Side-chain changes in a minibinder against a glyoxalase-like protein

The target, a glyoxalase-like domain-containing protein from Haloactinopolyspora alba: MTVMPPVVEIAMACADAPSLAAFWTQALGYVDHSPTQGPGRGFAWLMDPNGVGPHLALIEVPEPKTAKNRMHLDLNVAGDGSPDEQWQRIRDEVDRLSAFGASVLAEFDHDHVTMADPEGNEFDVC

The starting 64-residue binder: EREEYLLFAEVERDDDGNETERRLYHEIEEDDGTTTAFLMTYVFDPELGRWYIESLKIIRYTVQ

This is the structural model for those sequences.
């Protein structure tokens, strides 16, 4: 083998990295593994404790979000089962994430729900 | 138990002595022998009065 595919990591710009990290750790089941020392964090680094998913970096930037993001995460939670069982898992996850500060943007019956994180970043629950 | 070390810090200044850039190197050592190293460069935005990350490099390794 002469070339290996690169390891993929994800970075998202944000306004308040510690606050947004509190949401995404709950959404992904990740842990916040950021340093705690220094001149104010300015970022967060979130890790899958199982070592499977890509790391997520949240990086504070001065620019505000002004438009729909052109990239988003899909959270696959439907699992196996009937369409009604899958939809119930989606709805349960939407309720859970709403309690952590996400909001519903659009609902597509028995298919997925589009949500916004606390900073307005769009993602799907499907 | 997690152990955190700030191993290196550099500061750049303008002609008036105001800090304009900071470069930090942290290591976090984990119980399983994994180390996560953070190399961070911050720049000061004088208009906003805040520090922002200009670059961030993260390396994970096991010593030995």
């Amino acid at each position: 083998m002469t070339v290996m595919p690169p390891v993929v990591e994800i970075a998202m710009a944000c306004a308040d990295a510690p606050s947004l990290a509190a949401f995404w750790t709950q959404a992904l089941g990740y842990v916040d593994h950021s340093p705690t020392q220094g001149p104010g964090r300015g970022f967060a680094w979130l890790m899958d404790p199982n070592g499977v998913g890509p790391h997520l970096a949240l990086i504070e930037v001065p620019e505000p979000k002004t438009a729909k993001n052109r990239m988003h995460l899909d959270l696959n939670v439907a699992g196996d089962g009937s369409p009604d069982e899958q939809w119930q898992r989606i709805r349960d996850e939407v309720d859970r994430l709403s309690a952590f500060g996400a909001s519903v943007l659009a609902e597509f019956d028995h298919d997925h729900v589009t949500m916004a994180d606390p900073e307005g970043n769009e993602f799907d629950v499907c | 138990e997690r152990e955190e070390y700030l191993l290196f810090a550099e500061v750049e200044r303008d002609d008036d002595g105001n800090e304009t850039e900071r470069r930090l190197y942290h290591e976090i050592e984990e119980d399983d022998g994994t180390t996560t190293a953070f190399l961070m460069t911050y720049v000061f935005d004088p208009e906003l009065g805040r520090w922002y990350i200009e670059s961030l490099k993260i390396i994970r390794y096991t010593v030995q």

The site centered on the target's His33 to Gly42 loop, the strand residues Phe43, Trp45, Ile59 and Glu60, and nearby Val61 and Pro62. The binder faced it with four strands. All structures and binding effects here were computed and would need confirming by experiment. Each mutant was compared with the best design so far, the parent, and every mutation was in the binder.

The first mutant had tryptophan in place of Tyr42, which lay against target Pro39 and Arg41 and hydrogen-bonded to the Arg41 backbone, and asparagine in place of Asp45, which had no steady contact. With these introduced, predicted affinity rose, and this became the parent. Trp42 gave up the hydrogen bond but spread across target Pro39, Gly40, Gly42 and Phe43, while Asn45 only grazed Pro62. A broad ring plausibly suited the exposed backbone of a glycine-rich loop, though neither mutation was tested alone.

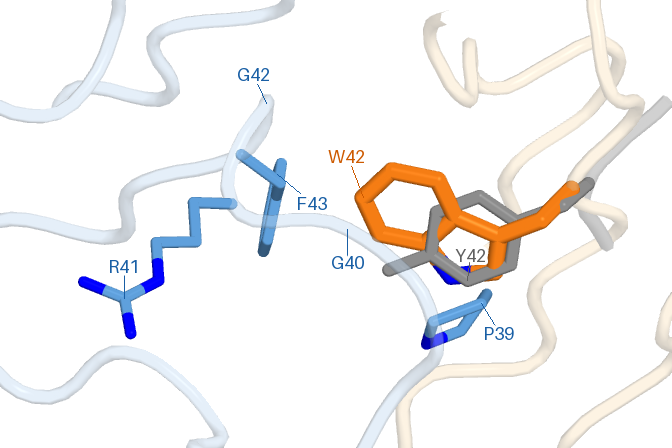
Tryptophan in place of Tyr42 beside target Pro39 to Phe43, with the old side chain gray, the new one orange and target residues blue. Throughout, dashed lines are the polar contacts of just the one model drawn; the text counts only contacts that most of the models share.

Next came asparagine in place of His26, which touched target Pro35 and Gln37 and hydrogen-bonded to the Gln37 backbone, and leucine in place of Ile28, also on Pro35. The predicted effect on binding was neutral, so the parent stayed. Both new residues still met Pro35, suggesting that the links from His26 to Gln37 were dispensable.

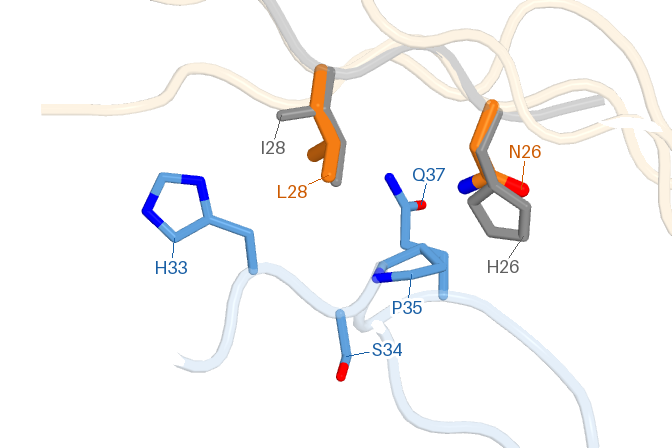
Asparagine in place of His26 and leucine in place of Ile28, near target Pro35 and Gln37.

Serine in place of Arg50, the salt-bridge partner of target Glu60, was modeled with tyrosine in place of Trp51, which rested on target Pro39. The pair appeared to impair predicted binding severely and was dropped. Tyr51 kept its contact, but Ser50 made none, and binder Leu48 and Tyr52 lost contacts along target Glu60 to Pro62. Losing the charge pair probably loosened that whole edge.

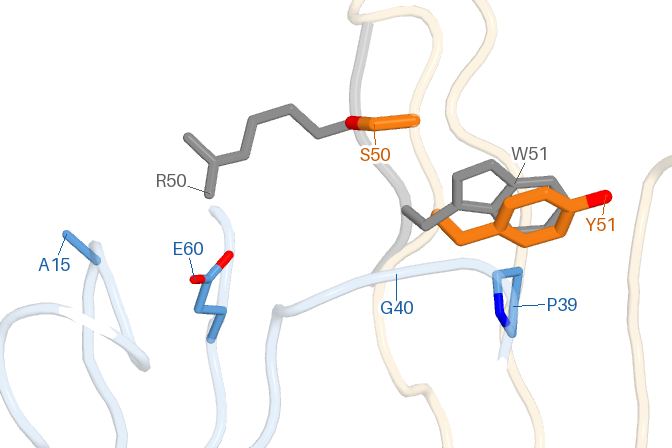
Serine in place of Arg50 and tyrosine in place of Trp51, with target Pro39 and Glu60.

Another mutant had alanine in place of Phe38, which sat among target Pro35, Phe43 and Trp45, and isoleucine in place of Leu56, on Phe43. Computed affinity fell, and the parent was kept. Ile56 still reached Phe43, whereas Ala38 touched nothing steadily, likely leaving a gap over the target's aromatic patch.

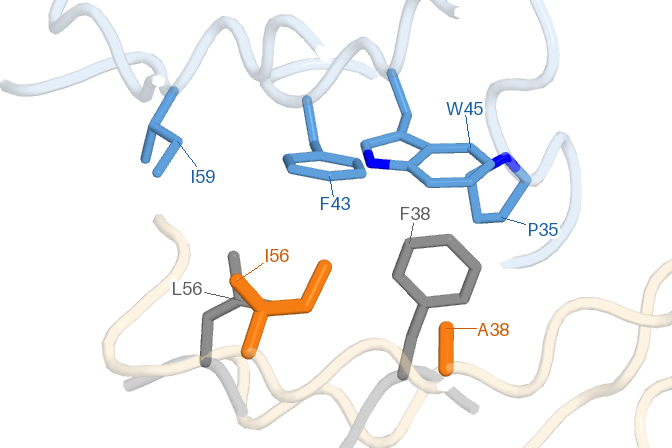
Alanine in place of Phe38 and isoleucine in place of Leu56, by target Pro35, Phe43 and Trp45.

Then came valine in place of Leu6, isoleucine in place of Leu48 and lysine in place of Arg50, which had met target Gln37, Pro62 and Glu60 respectively. The expected effect was neutral, and none was adopted. All three contacts survived, including the salt bridge, so either positive side chain seemed to serve at position 50.

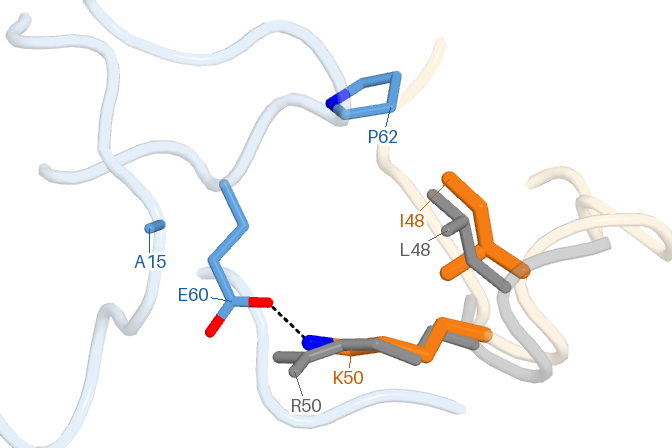
Lysine in place of Arg50 and isoleucine in place of Leu48, near target Glu60 and Pro62.

The following model had glutamine in place of Ala9, which had no steady contact, valine in place of Arg22, on target Pro39, and asparagine in place of Thr36, on target Trp45. Predicted binding improved, making this the parent. Val22 stayed on Pro39, Gln9 made no contact, Asn36 merely brushed Trp45, and binder His26 let go of Gln37. Valine may have suited both the strand and the nonpolar proline, but the contacts did not explain the gain.

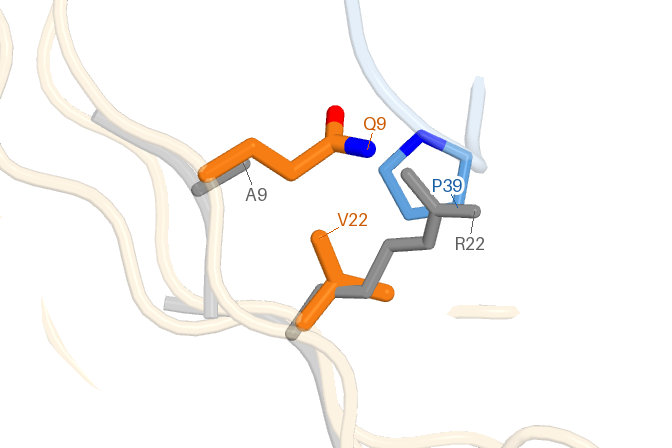
Valine in place of Arg22 and glutamine in place of Ala9, with target Pro39.

Aspartate in place of Arg2, which hydrogen-bonded to the backbone of target His33 and Ser34, was combined with phenylalanine in place of Leu6, on Gln37, and alanine in place of Tyr52, which covered target Glu60 to Pro62. Predicted affinity fell sharply, and the set was discarded. None of the new residues held a contact, and binder Glu30 lost its hydrogen bond to His33. Removing the tyrosine ring was a plausible cause, but could not be separated from the other losses.

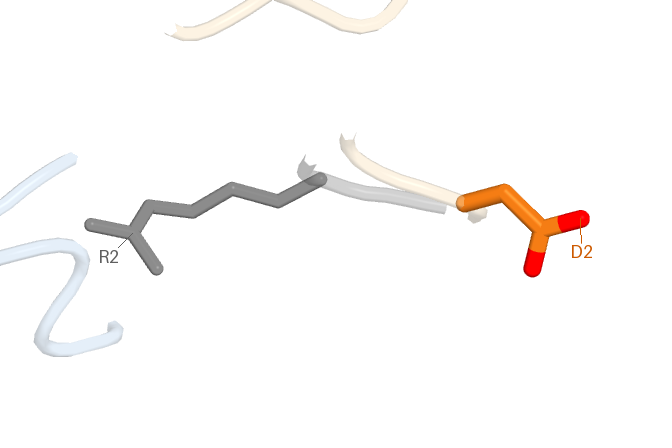
Aspartate in place of Arg2, with the parent overlaid on the mutant's pose and no target residue close enough to draw.

Next were alanine in place of Leu24, which skimmed target Gln37 to Pro39, glutamine in place of Leu48, on Pro62, and phenylalanine in place of Arg50, paired with Glu60. The computed effect was strongly negative, so the parent stood. Ala24 lost touch, Gln48 stayed on Pro62, and Phe50 lay on target Val61 and Pro62, while binder Tyr52 again slipped off Glu60 and Val61. Nonpolar contact apparently could not replace the salt bridge.

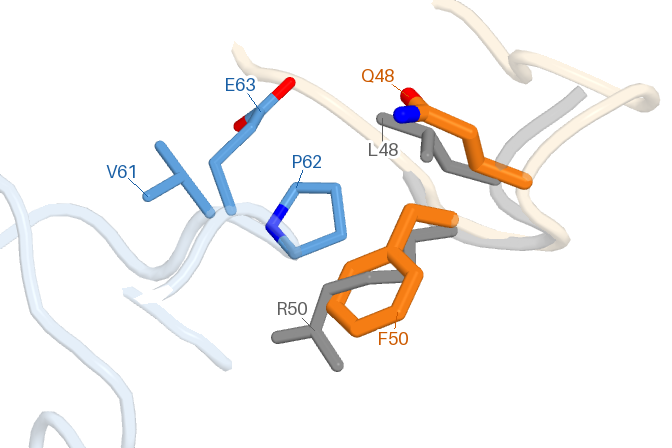
Phenylalanine in place of Arg50 and glutamine in place of Leu48 near target Val61 and Pro62, with the parent overlaid on the mutant's pose.

Valine in place of Leu56, on target Phe43, was modeled with valine in place of Ile58, on target Trp45. This appeared to enhance predicted binding and became the parent. Both valines kept those partners. Binder Glu4, Trp42 and Arg60 added contacts with target Gln37, Arg41 and Met47 respectively, though some others at His33 and Gln37 lapsed. Shorter, strand-favoring side chains may have let the sheet settle better against the aromatic rings.

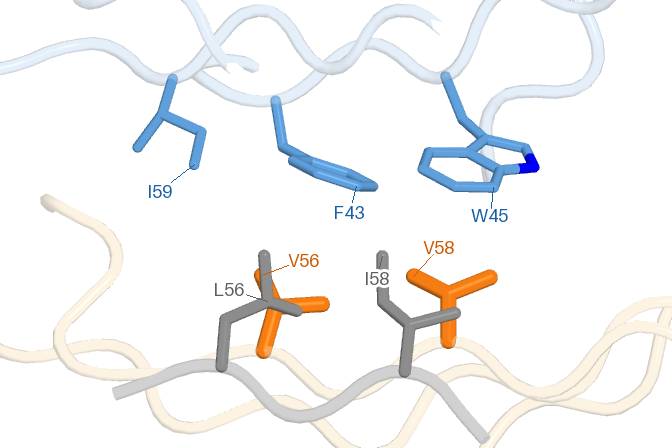
Valine in place of both Leu56 and Ile58, facing target Phe43, Trp45 and Ile59.

Another mutant had threonine in place of Asn36, which grazed target His33, Trp45 and Met47, valine in place of Ile53, on target Phe43 and Ile59, and leucine in place of Val56, on Phe43. Expected affinity fell, and it was set aside. Thr36 met His33 and Leu56 kept Phe43, but Val53 no longer reached Ile59. That shortfall may have mattered, although the other two mutations also undid parts of earlier improvements.

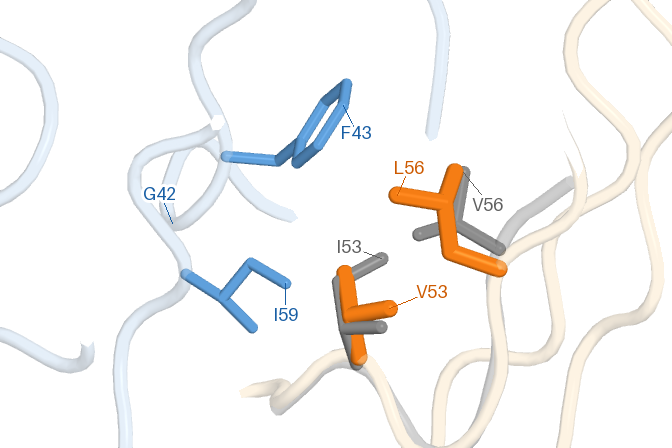
Valine in place of Ile53 and leucine in place of Val56, near target Phe43 and Ile59.

Leucine in place of Arg2, then hydrogen-bonded to the target's Ser34 backbone, came with valine in place of Ile28, on Pro35. The predicted effect was neutral, leaving the parent unchanged. Leu2 leaned on target His33, Val28 kept Pro35, and binder Glu30 regained its hydrogen bond to His33, perhaps offsetting the one lost.

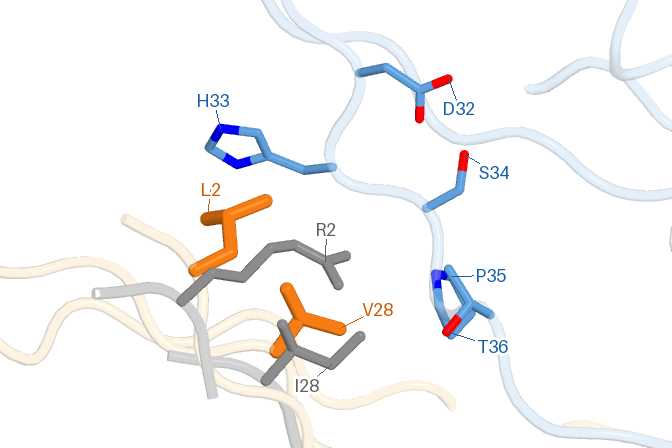
Leucine in place of Arg2 and valine in place of Ile28, along target Asp32 to Thr36.

Those two mutations were then modeled with threonine in place of Tyr5, which had no steady contact. Predicted binding appeared unaffected, and the parent stayed. The contacts matched the preceding mutant's and Thr5 added none, so this swap seemed to matter little.

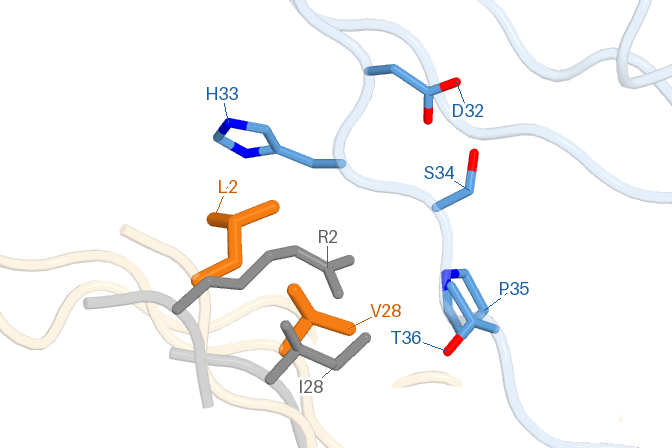
Leucine in place of Arg2 and valine in place of Ile28 in the Thr5 mutant, beside target His33 to Pro35.

Then came aspartate in place of Leu24, at the fringe of target Gln37 to Pro39, tyrosine in place of Trp42, which spanned Pro39 to Phe43, and valine in place of Ile53, on Phe43 and Ile59. Computed affinity fell, and none was kept. Asp24 remained peripheral, Tyr42 held only Pro39, and Val53 scarcely reached the target. Both smaller side chains probably covered too little surface, consistent with the earlier mutants at 42 and 53.

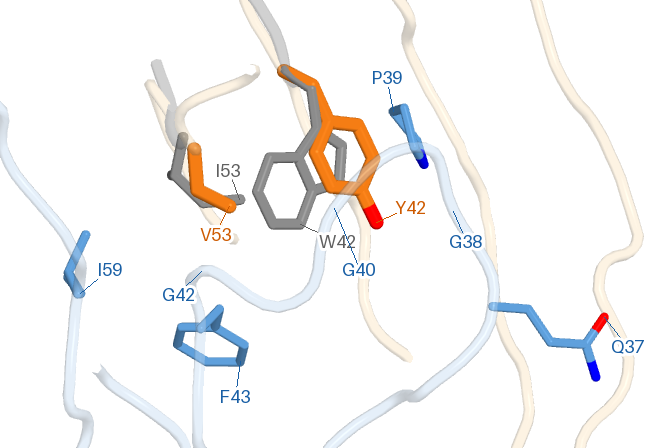
Tyrosine in place of Trp42 and valine in place of Ile53, with target Pro39, Phe43 and Ile59.

Leucine in place of Arg2, bonded to target Ser34, was also tried with tryptophan in place of Phe38 and serine in place of Ile53, both of which bore on target Phe43. The predicted effect was strongly negative, and the mutant was dropped. It gave no reliable pose from which to read contacts. Since Leu2 had been tolerated, crowding at 38 or lost nonpolar bulk at 53 seemed likelier causes.

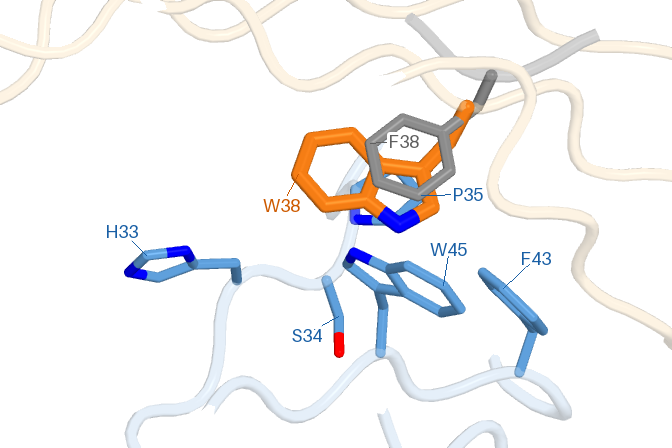
Tryptophan in place of Phe38 near target Pro35, Phe43 and Trp45, with the mutant overlaid on the parent's pose.

Valine in place of Glu4, which lay along target Pro35 to Gln37 and hydrogen-bonded to Thr36 and Gln37, was modeled with tyrosine in place of Leu6, just touching Gln37, and lysine in place of Glu30, on His33. These appeared to impair predicted binding severely and were rejected. The binder could not be placed with confidence. Valine could not have made the glutamate's side-chain hydrogen bonds, a possible but unisolated cause.

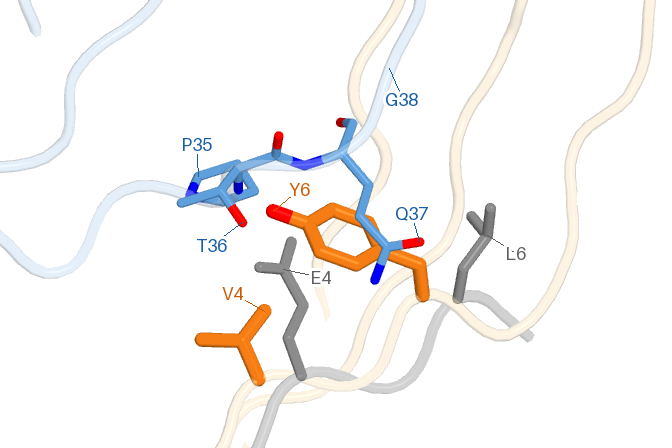
Valine in place of Glu4 and tyrosine in place of Leu6 by target Pro35 to Gly38, with the mutant overlaid on the parent's pose.

Arginine in place of Glu3 and arginine in place of Lys57 changed two residues without steady target contacts. Predicted affinity fell, and the parent was retained. Neither arginine engaged the target. Binder Arg60 left Met47 and Glu30 gained a hydrogen bond to His33, which did not clearly explain the decline.

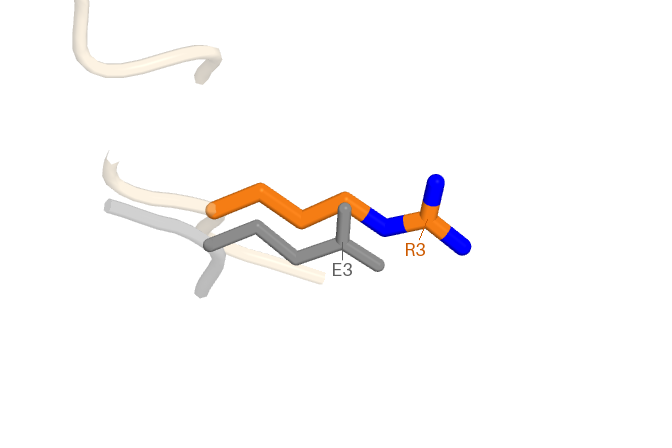
Arginine in place of Glu3, with no target residue close enough to draw.

The best design overall carried Gln9, Val22, Asn36, Trp42, Asn45, Val56 and Val58. It had a confidently modeled interface and was predicted to bind far better than the start.

Its sequence: EREEYLLFQEVERDDDGNETEVRLYHEIEEDDGTTNAFLMTWVFNPELGRWYIESVKVIRYTVQ

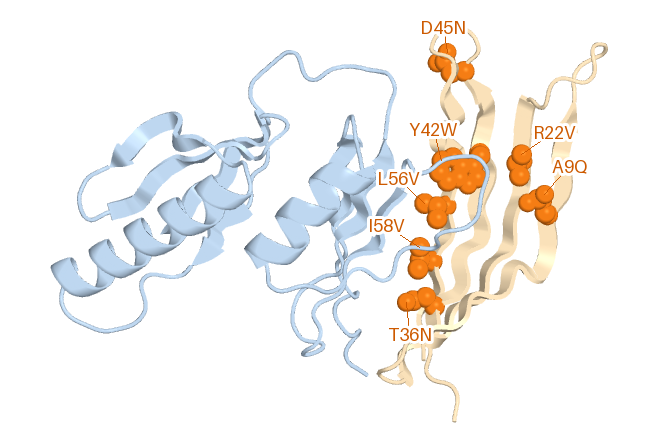
The final complex, with the target pale blue, the binder pale orange and side chains that differ from the start as orange spheres.

Taken together, and mostly from combined mutations, the predictions favored a nonpolar center: binder Phe38 over target Pro35, Phe43 and Trp45, Ile53 bridging Phe43 and Ile59, compact valines at 56 and 58, and Trp42 along the glycine-rich loop. At the edges they favored arginine or lysine at binder position 50 opposite target Glu60, Tyr52 over Glu60 to Pro62, and Glu4 hydrogen-bonding to Thr36 and Gln37. Binder positions 2, 26, 28 and 48 tolerated some substitutions. The changes to avoid, by these predictions, were removing the positive charge at 50, shrinking 42, 52 or 53, making 38 much smaller or larger, and giving up the hydrogen bonds at 4.